User: Which surface of the target, a thioesterase domain-containing protein from Alphaproteobacteria, does this 88-residue minibinder cover?

Target: MRALPPYADLLGLSIAELRDGMPLLTMPFGEAVLGRPGFVHGGAIAGLLEMAAFAALHASLADEADVTVKPVNVSVDYLRGGREKITYALGHVSRLGRRIANVDVSAWQDDPGAPIATARMTMLLRRG

Starting binder: SPEHLSYGEKLELAKKFEPIFKKHLEEGSKENISDVLVDFLEEQGVNEDDLLILARAFAQAQEKVEVKGLDELPEHMNAFRAFIPPNQ

Computed backbone of the complex, before any changes:
């Protein structure tokens, strides 16, 4: 499993387990991710979603050498505020093409069926 | 030159891509149209920075079609519009 990039350290991100082969990311609550009082910063949630998308894609590419990934587009839907507790994120690669991959991501705190935010990422794959 | 594409250059790319896109739709191609677009842009000599910008525009156009449904706009017209700036 590929290590998360240094940006993930700023958010305190960890890979807790694999869920159906996809990395489940955790983001602890603390000063580094605090938004308005009592809430996780929306920028931290967006960063968590992006890292979960990259982790899911890299997990899906584990058998391929020399593939680099570049973001093309990201769309984030903020559904409800994150509270003062751990936040989870899990990506799902909905399409893995020759040049373009699509990854759907969900972030939640208590119930994965009630996410606090979701994202759709489009990524360029460079093979070789 | 690493300079970004002009509006006219983007329009010419859209005109060249349009028949490829229409053929893809008519034939029910197995290839993902996003992969076809990237191949086309590379064949045209588009640098990576402009390629990412154009690919983003196409992805955003595809997202709008998926959300609002095909009845709002023909699918191939949405892809074509991704290379043309919005009407003023």
């Amino acid at each position: 499993m590929r290590a998360l990039p240094p940006y993930a350290d700023l958010l305190g991100l960890s890979i807790a387990e694999l869920r159906d082969g996809m990395p489940l990311l955790t983001m602890p609550f603390g000063e580094a991710v605090l938004g308005r009082p009592g809430f996780v910063h929306g920028g931290a949630i967006a960063g968590l979603l992006e890292m979960a998308a990259f982790a899911a894609l890299h997990a899906s590419l584990a058998d391929e050498a020399d593939v680099t990934v570049k973001p093309v587009n990201v769309s984030v839907d903020y559904l409800r505020g994150g509270r003062e507790k751990i936040t989870y994120a899990l990506g799902h690669v909905s399409r893995l093409g020759r040049r373009i991959a699509n990854v759907d991501v969900s972030a939640w705190q208590d119930d994965p069926g009630a996410p606090i935010a979701t994202a759709r990422m489009t990524m360029l794959l460079r093979r070789g | 030159s690493p300079e970004h594409l002009s509006y006219g250059e983007k329009l010419e790319l859209a005109k060249k891509f349009e028949p490829i896109f229409k053929k893809h739709l008519e034939e029910g191609s197995k290839e993902n149209i996003s992969d076809v677009l990237v191949d086309f842009l590379e064949e045209q000599g588009v640098n990576e920075d402009d390629l990412l910008i154009l690919a983003r525009a196409f992805a955003q156009a595809q997202e709008k079609v998926e959300v609002k449904g095909l009845d709002e706009l023909p699918e191939h017209m949405n892809a074509f519009r991704a290379f043309i700036p919005p009407n003023q």

Reply: It covers several strands and the adjoining G97–R99 loop. The target's V72, I100 and L124 offer a hydrophobic patch, while its K70, R95, R98, R99, R120 and R126 make the site positively charged. Binder helix 2 meets the loop, and helix 3 lies against the strands. All structures and binding effects here are predicted, and none are measured.

User: Does the L37A variant bind worse than the starting design?

Reply: Yes, it is predicted to be far worse. Binder L37, in helix 2, has no lasting target contact, yet with alanine no reliable bound arrangement emerges. The effect is presumably indirect, perhaps through the binder's internal packing in this particular sequence. The start remains the working design.

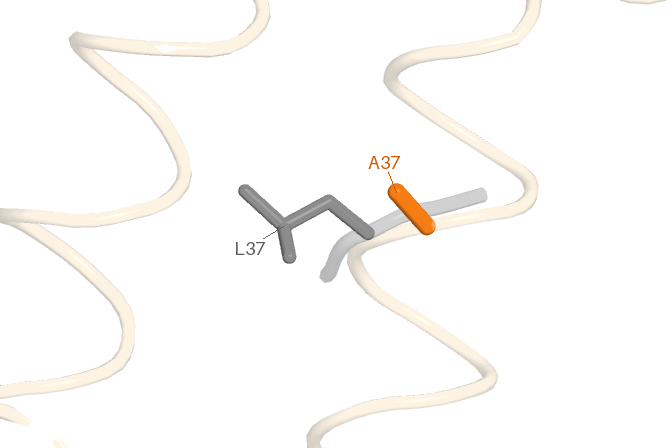
L37A is shown with the old side chain gray and the new one orange; target residues, blue in close-ups, are too distant to appear. Here and below, any dashes link polar atoms that lie close in one sampled model; the discussion ignores those that don't recur across predictions.

User: What happens to binding with E31Q/D35E/E42K/R56N?

Reply: Predicted binding gets much weaker, and the binder cannot be placed with confidence. In the working design, E31 and E42 form salt bridges with target R98 and R99 respectively, D35 hydrogen-bonds to the target backbone at R98, R99 and I100, and R56 rests against target V72 and N73. Removing one negative charge and reversing another beside arginines is a plausible cause, though no mutation is isolated.

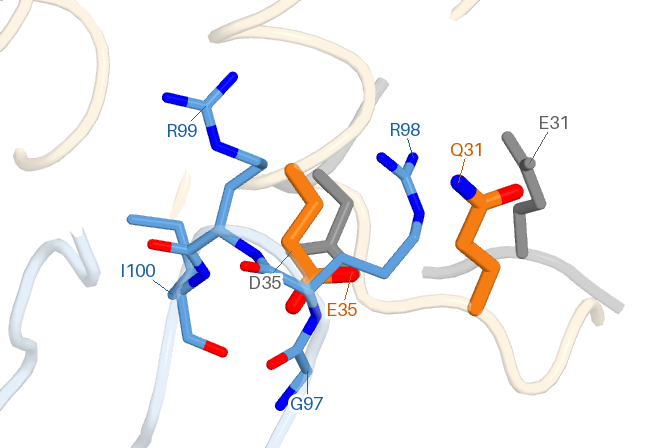
D35E and E31Q are laid onto the earlier pose beside target G97, R98, R99 and I100.

User: Does N32T/D35L/V38I/E42I bind more tightly or more loosely than the working design?

Reply: Much more loosely, by prediction, with no dependable complex. Before the change, binder N32 lies against target R95, and V38 against target R99, I100 and L124. Leucine cannot reproduce the side-chain hydrogen bonds of D35, nor isoleucine the salt bridge of E42, so this face may become too nonpolar for the target loop.

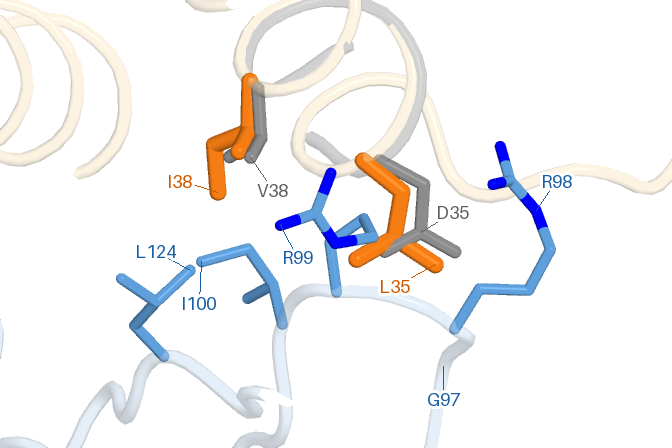
D35L and V38I are overlaid on the earlier pose with target G97, R98, R99, I100 and L124.

User: Verdict on D39Y/Q60H?

Reply: Strongly detrimental in the prediction, leaving the binder's position uncertain. D39 in helix 2 pairs with both target R98 and R99, and Q60 in helix 3 hydrogen-bonds to target N73. Neutral tyrosine cannot form those salt bridges, although the histidine could also contribute.

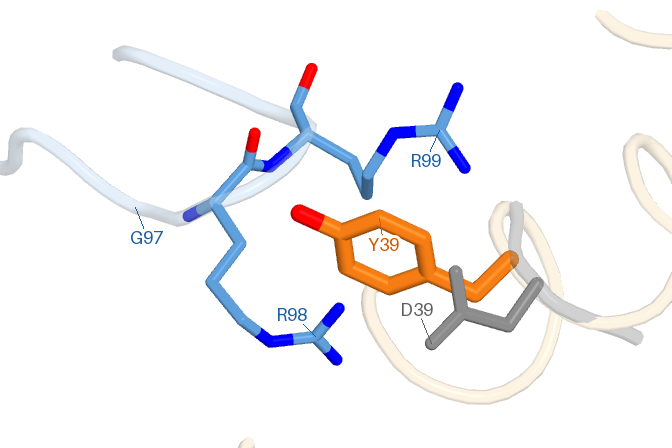
D39Y is superimposed on the earlier pose near target G97, R98 and R99.

User: Good or bad for binding: A55F?

Reply: Bad, as modelled. A55 in helix 3 only grazes target V72, and phenylalanine there yields no trustworthy placement. A rigid aromatic ring may be more than the space can hold.

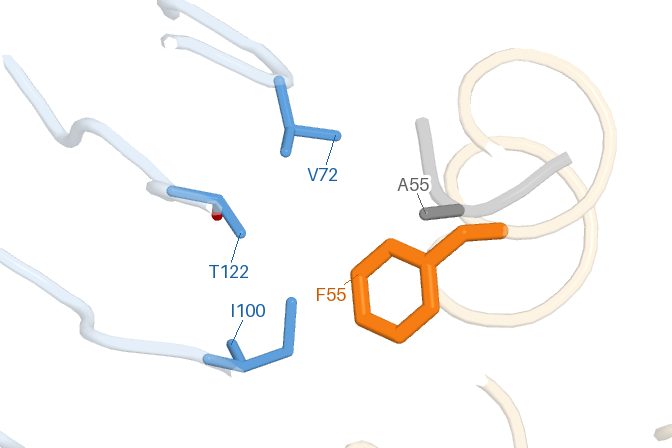
A55F appears with target V72, I100 and T122.

User: Is the A55L variant worse at binding than the working design?

Reply: No, it is predicted to be better, and it becomes the working design. Where alanine just brushes target V72, leucine settles against target L124. It probably reaches the hydrophobic patch while fitting more easily than a ring.

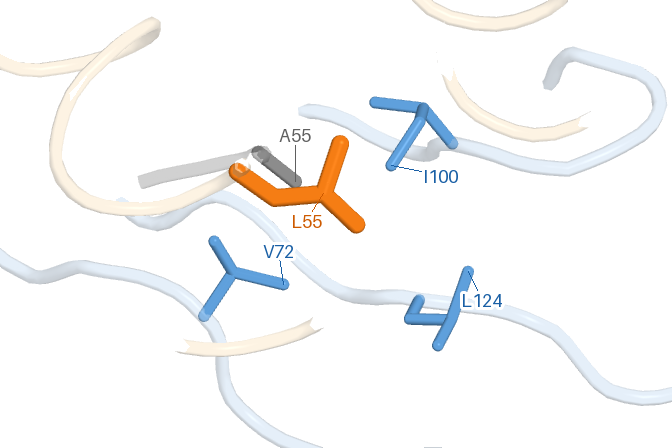
A55L appears with target V72, I100 and L124.

User: What happens if we go with E48D/L52V/R56L/A59G?

Reply: Computed binding weakens sharply, with no convincing complex. Along helix 3, E48 pairs with target K70 and R126, L52 meets target K70 and L124, R56 meets target V72 and N73, and A59 skims target N73 and T122. Every replacement is shorter, so the helix may lose its reach, and glycine could also destabilize it.

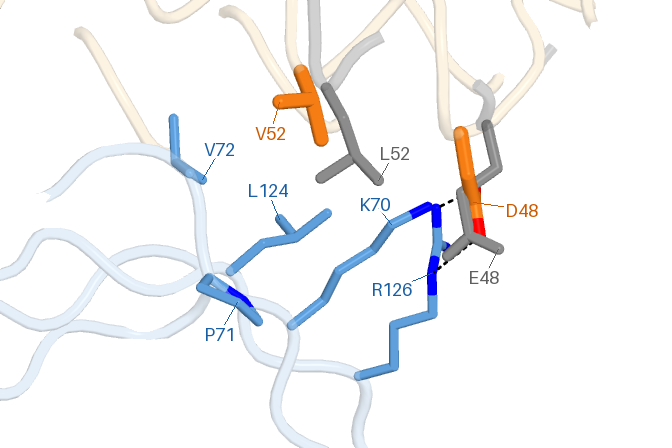
L52V and E48D are shown with target K70, P71, V72, L124 and R126.

User: Tighter or looser with D35W/V38E/E48Q/R56I?

Reply: Far looser is the prediction, and no clear binding position emerges. The variant removes the D35 carboxylate that holds the target backbone, puts a charge where V38 meets target I100 and L124, neutralizes E48 beside target K70 and R126, and shortens R56 beside target V72 and N73. Any of these could hurt.

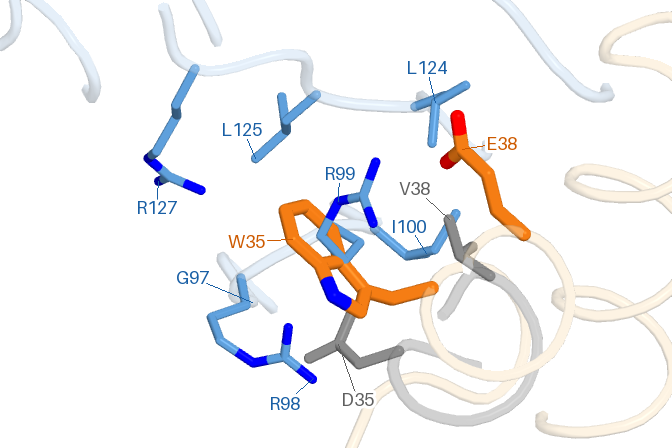
D35W and V38E are laid onto the earlier pose near target residues including R98, R99, I100 and L124.

User: Verdict on N32D/H76F?

Reply: Beneficial, as predicted, and both mutations join the working design. In a binder loop, D32 stays against target R95 and replaces the asparagine's hydrogen bond with a salt bridge. Position 76 in helix 4 has no persistent target contact either way, and binder Q60 loses its hydrogen bond to target N73. The new charge pair is a likely explanation, but its effect cannot be separated from that of H76F.

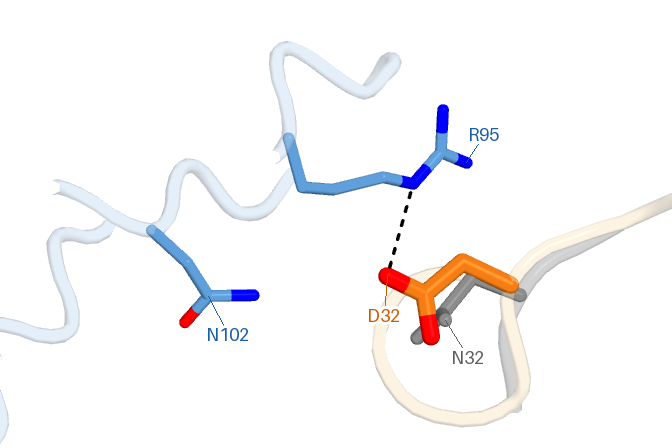
N32D is shown beside target R95 and N102.

User: Good or bad for binding: L55A/A82S?

Reply: Neither; predicted binding is about the same, and the working design stands. L55 lies against target V72 and L124, whereas alanine hardly reaches V72. Position 82 in helix 4 stays off the interface. Leucine's earlier advantage may depend on the surrounding sequence, or A82S may offset its loss.

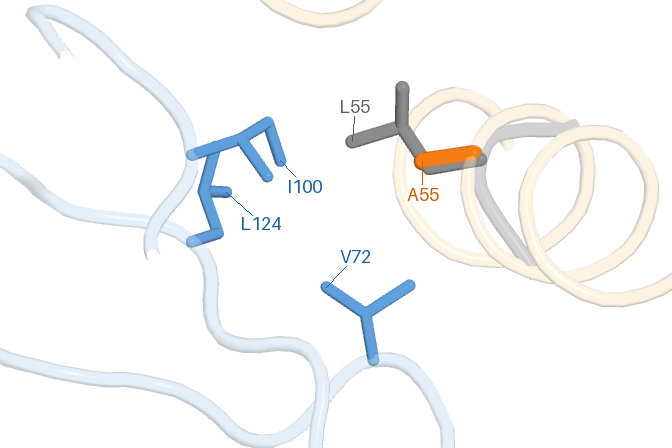
L55A is shown with target V72, I100 and L124.

User: Is D32V/V38M/D39E/L51M worse than the working design?

Reply: Yes, far worse in the prediction. V32 gives up the salt bridge to target R95 and touches target G97 instead. M38 loses target I100, E39 keeps target R98 but loses R99, and M51 drops faint contacts with target L124 and R126. Binder E48, L55 and R56 also lose packing, although E63 gains a hydrogen bond to target N73. Together, these changes seem to disturb the fit of both helices.

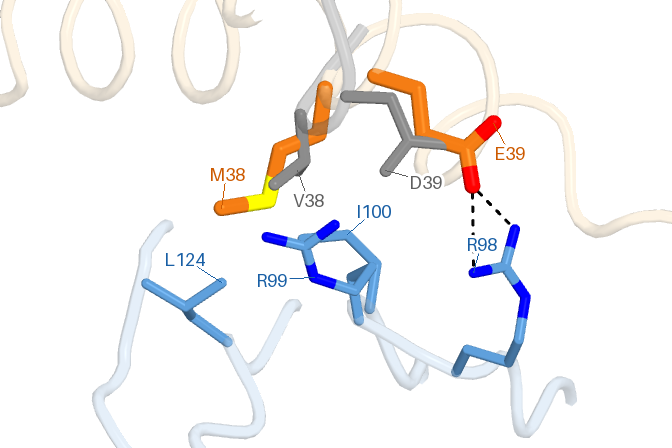
V38M and D39E appear with target R98, R99, I100 and L124.

User: What does E31Q/E42F/L51K/L55V do to binding?

Reply: It is expected to weaken greatly, and the binder has no well-defined placement. The acids that pair with target R98, R99 and R126 at binder positions 31 and 42 are gone. Lysine at 51 may repel target R126, and valine at 55 has less reach toward target V72 and L124. Their separate shares are unknown.

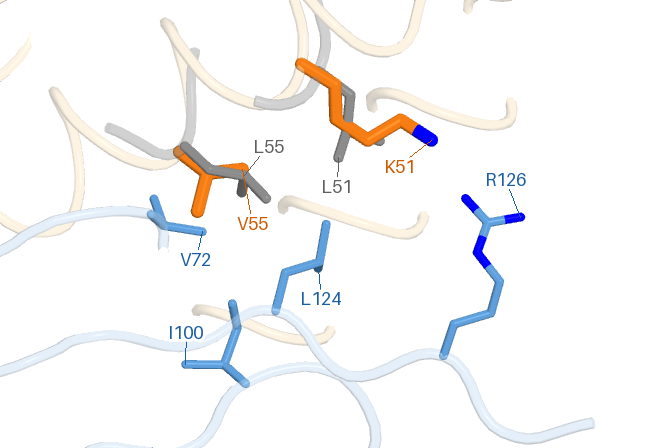
L55V and L51K appear with target V72, I100, L124 and R126.

User: Does E31L/D35K/R56I/E63W hold the target more tightly or more loosely?

Reply: Far more loosely, as computed, without a credible bound structure. Binder E63 normally hydrogen-bonds to target S75 and pairs with target R120. It is replaced along with E31 and D35 at the target loop and R56 at the strands. Losing these acids while bringing lysine toward target R98 and R99 probably spoils the charge match.

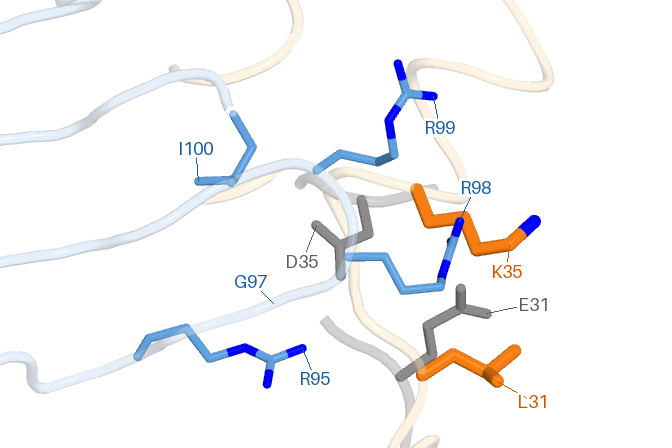
D35K and E31L are overlaid on the earlier pose with target R95, G97, R98, R99 and I100.

User: Verdict on E3P/L5A/K15E/L37A?

Reply: Beneficial, by prediction, so the working design takes all four. Positions 3 and 5 are in a loop, 15 in helix 1 and 37 in helix 2. None steadily touches the target before or after, so contacts do not explain the gain. K15E makes the binder more negative, which might suit this site. L37A, predicted to be very harmful alone in the starting design, is accommodated here, suggesting that its effect depends on context.

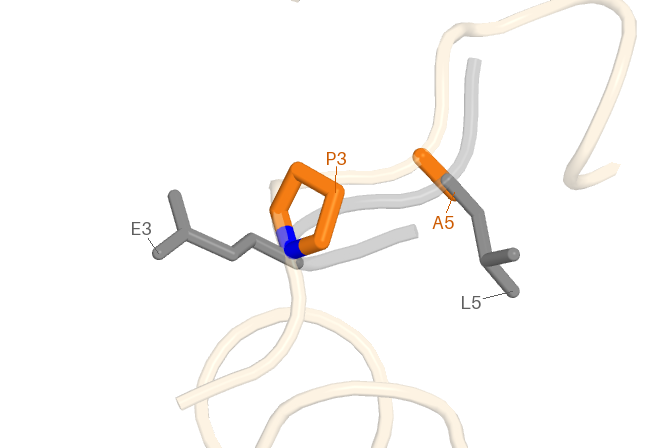
E3P and L5A are shown, with no target residue near enough to draw.

User: Good or bad for binding: D35Y/D39Q/L51Q/E63Q?

Reply: Very bad, as modelled, and the binder shifts. Y35 contacts target R95, I100 and N102 but keeps only the I100 part of the backbone grip. Q39 loses target R98 and R99, Q51 hydrogen-bonds to target R99, and Q63 trades target S75 and R120 for N73. Binder E31 and D32 lose their salt bridges too. The new contacts, including some from binder E42 and E48, apparently cannot compensate.

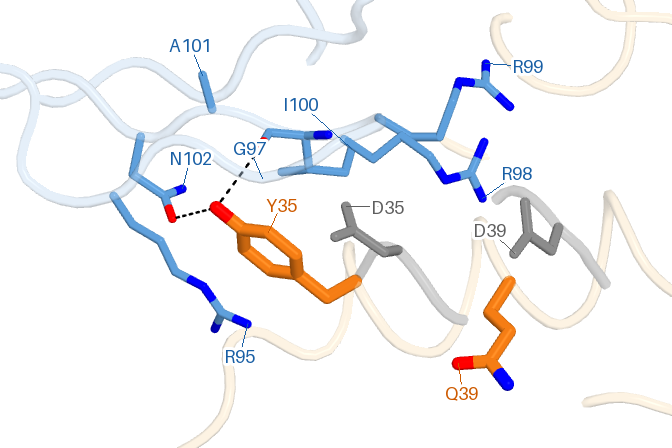
D35Y and D39Q appear with target residues including R95, R98, R99, I100 and N102.

User: Is D35Q alone worse than the working design?

Reply: Yes, it is predicted to be far worse. Glutamine still hydrogen-bonds to the target backbone at R98 and R99, but loses I100 and the packing against both arginines. Binder E31 and D39 each lose a salt bridge and V38 leaves target L124, while binder E42 and E48 gain salt bridges. A short, charged aspartate probably fits the loop's backbone NH groups better than a longer, neutral amide.

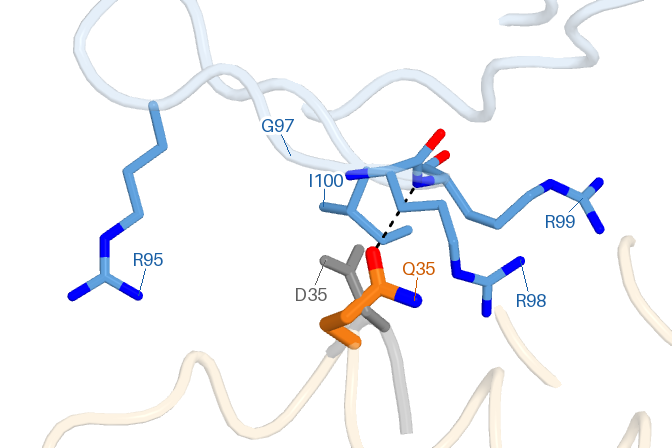
D35Q is shown with target R95, G97, R98, R99 and I100.

User: What happens to binding with E42W/R56Q?

Reply: Very little in the prediction, so neither mutation is kept. W42 leans on target R99 in place of salt bridges to target R99 and R126. Q56 preserves the arginine's packing against target V72 and N73 and its hydrogen bond to N73, which binder A59 now touches too. The new packing may balance the lost charge pairs.

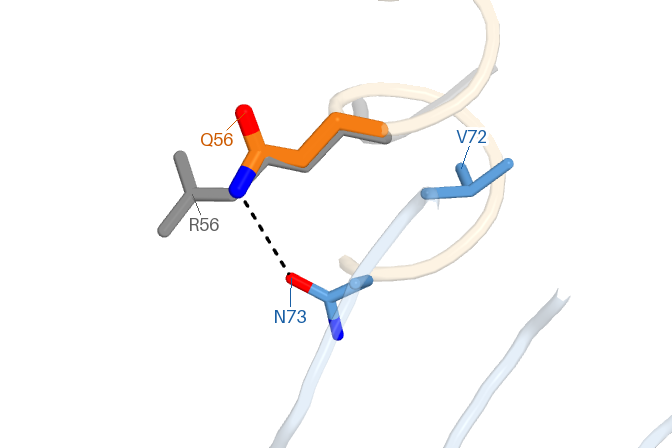
R56Q appears beside target V72 and N73.

User: Tighter or looser with V38W?

Reply: Much looser, as computed. Valine fits against target R99, I100 and L124, whereas tryptophan loses I100. Binder E48 and L55 also lose packing against target K70 and L124 respectively, suggesting that the bulky ring props the interface apart.

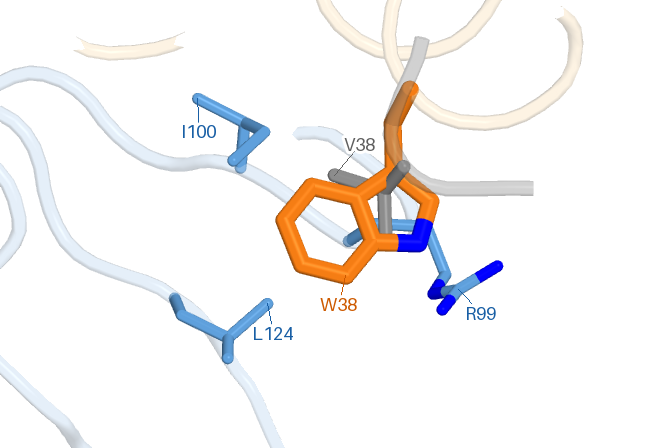
V38W is shown with target R99, I100 and L124.

User: Verdict on L52F?

Reply: Neutral, by prediction, and the working design keeps leucine. L52 makes only glancing contact with target P71, V72 and L124. Phenylalanine sits firmly against target K70, V72 and L124, but binder E48 loses its packing and salt bridge with K70. The gain and loss may cancel.

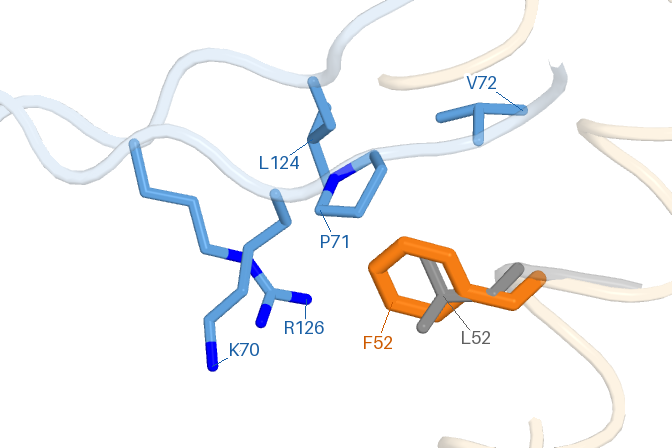
L52F is shown with target K70, P71, V72, L124 and R126.

User: Which design is best overall?

Reply: The one carrying E3P/L5A/K15E/N32D/L37A/A55L/H76F, which is predicted to bind far better than the start and has a confidently modelled interface.

Final binder: SPPHASYGEKLELAEKFEPIFKKHLEEGSKEDISDVAVDFLEEQGVNEDDLLILLRAFAQAQEKVEVKGLDELPEFMNAFRAFIPPNQ

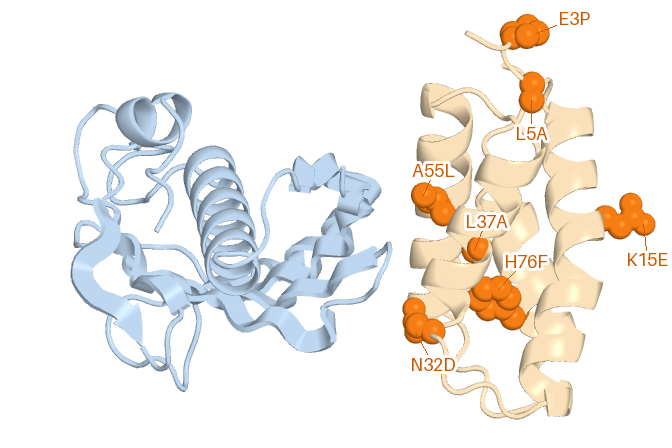
The whole final complex shows the target in pale blue and the binder in pale orange, with side chains that differ from the start as orange spheres.

User: What does this target want from a binder?

Reply: The predictions favor acidic side chains around a closely fitted hydrophobic center. The clearest preferences are aspartate at binder position 35, holding the target backbone from R98 to I100, and compact valine at 38, against target R99, I100 and L124. Leucine at 55 reaches target L124, though its benefit may depend on context, while binder S34 and A59 lie against target I100 and T122 respectively.

Around that center, binder E31 and D39 pair with the target loop's arginines, D32 with target R95, E48 with target K70 and E63 with target R120, although the evidence for these acids comes from combined mutations. There appears to be room for phenylalanine at 52, and for tryptophan at 42 together with glutamine at 56.

The predictions argue against replacing D35, putting large aromatic rings at 38 or 55, and stripping several acids from the face that meets the target's arginines.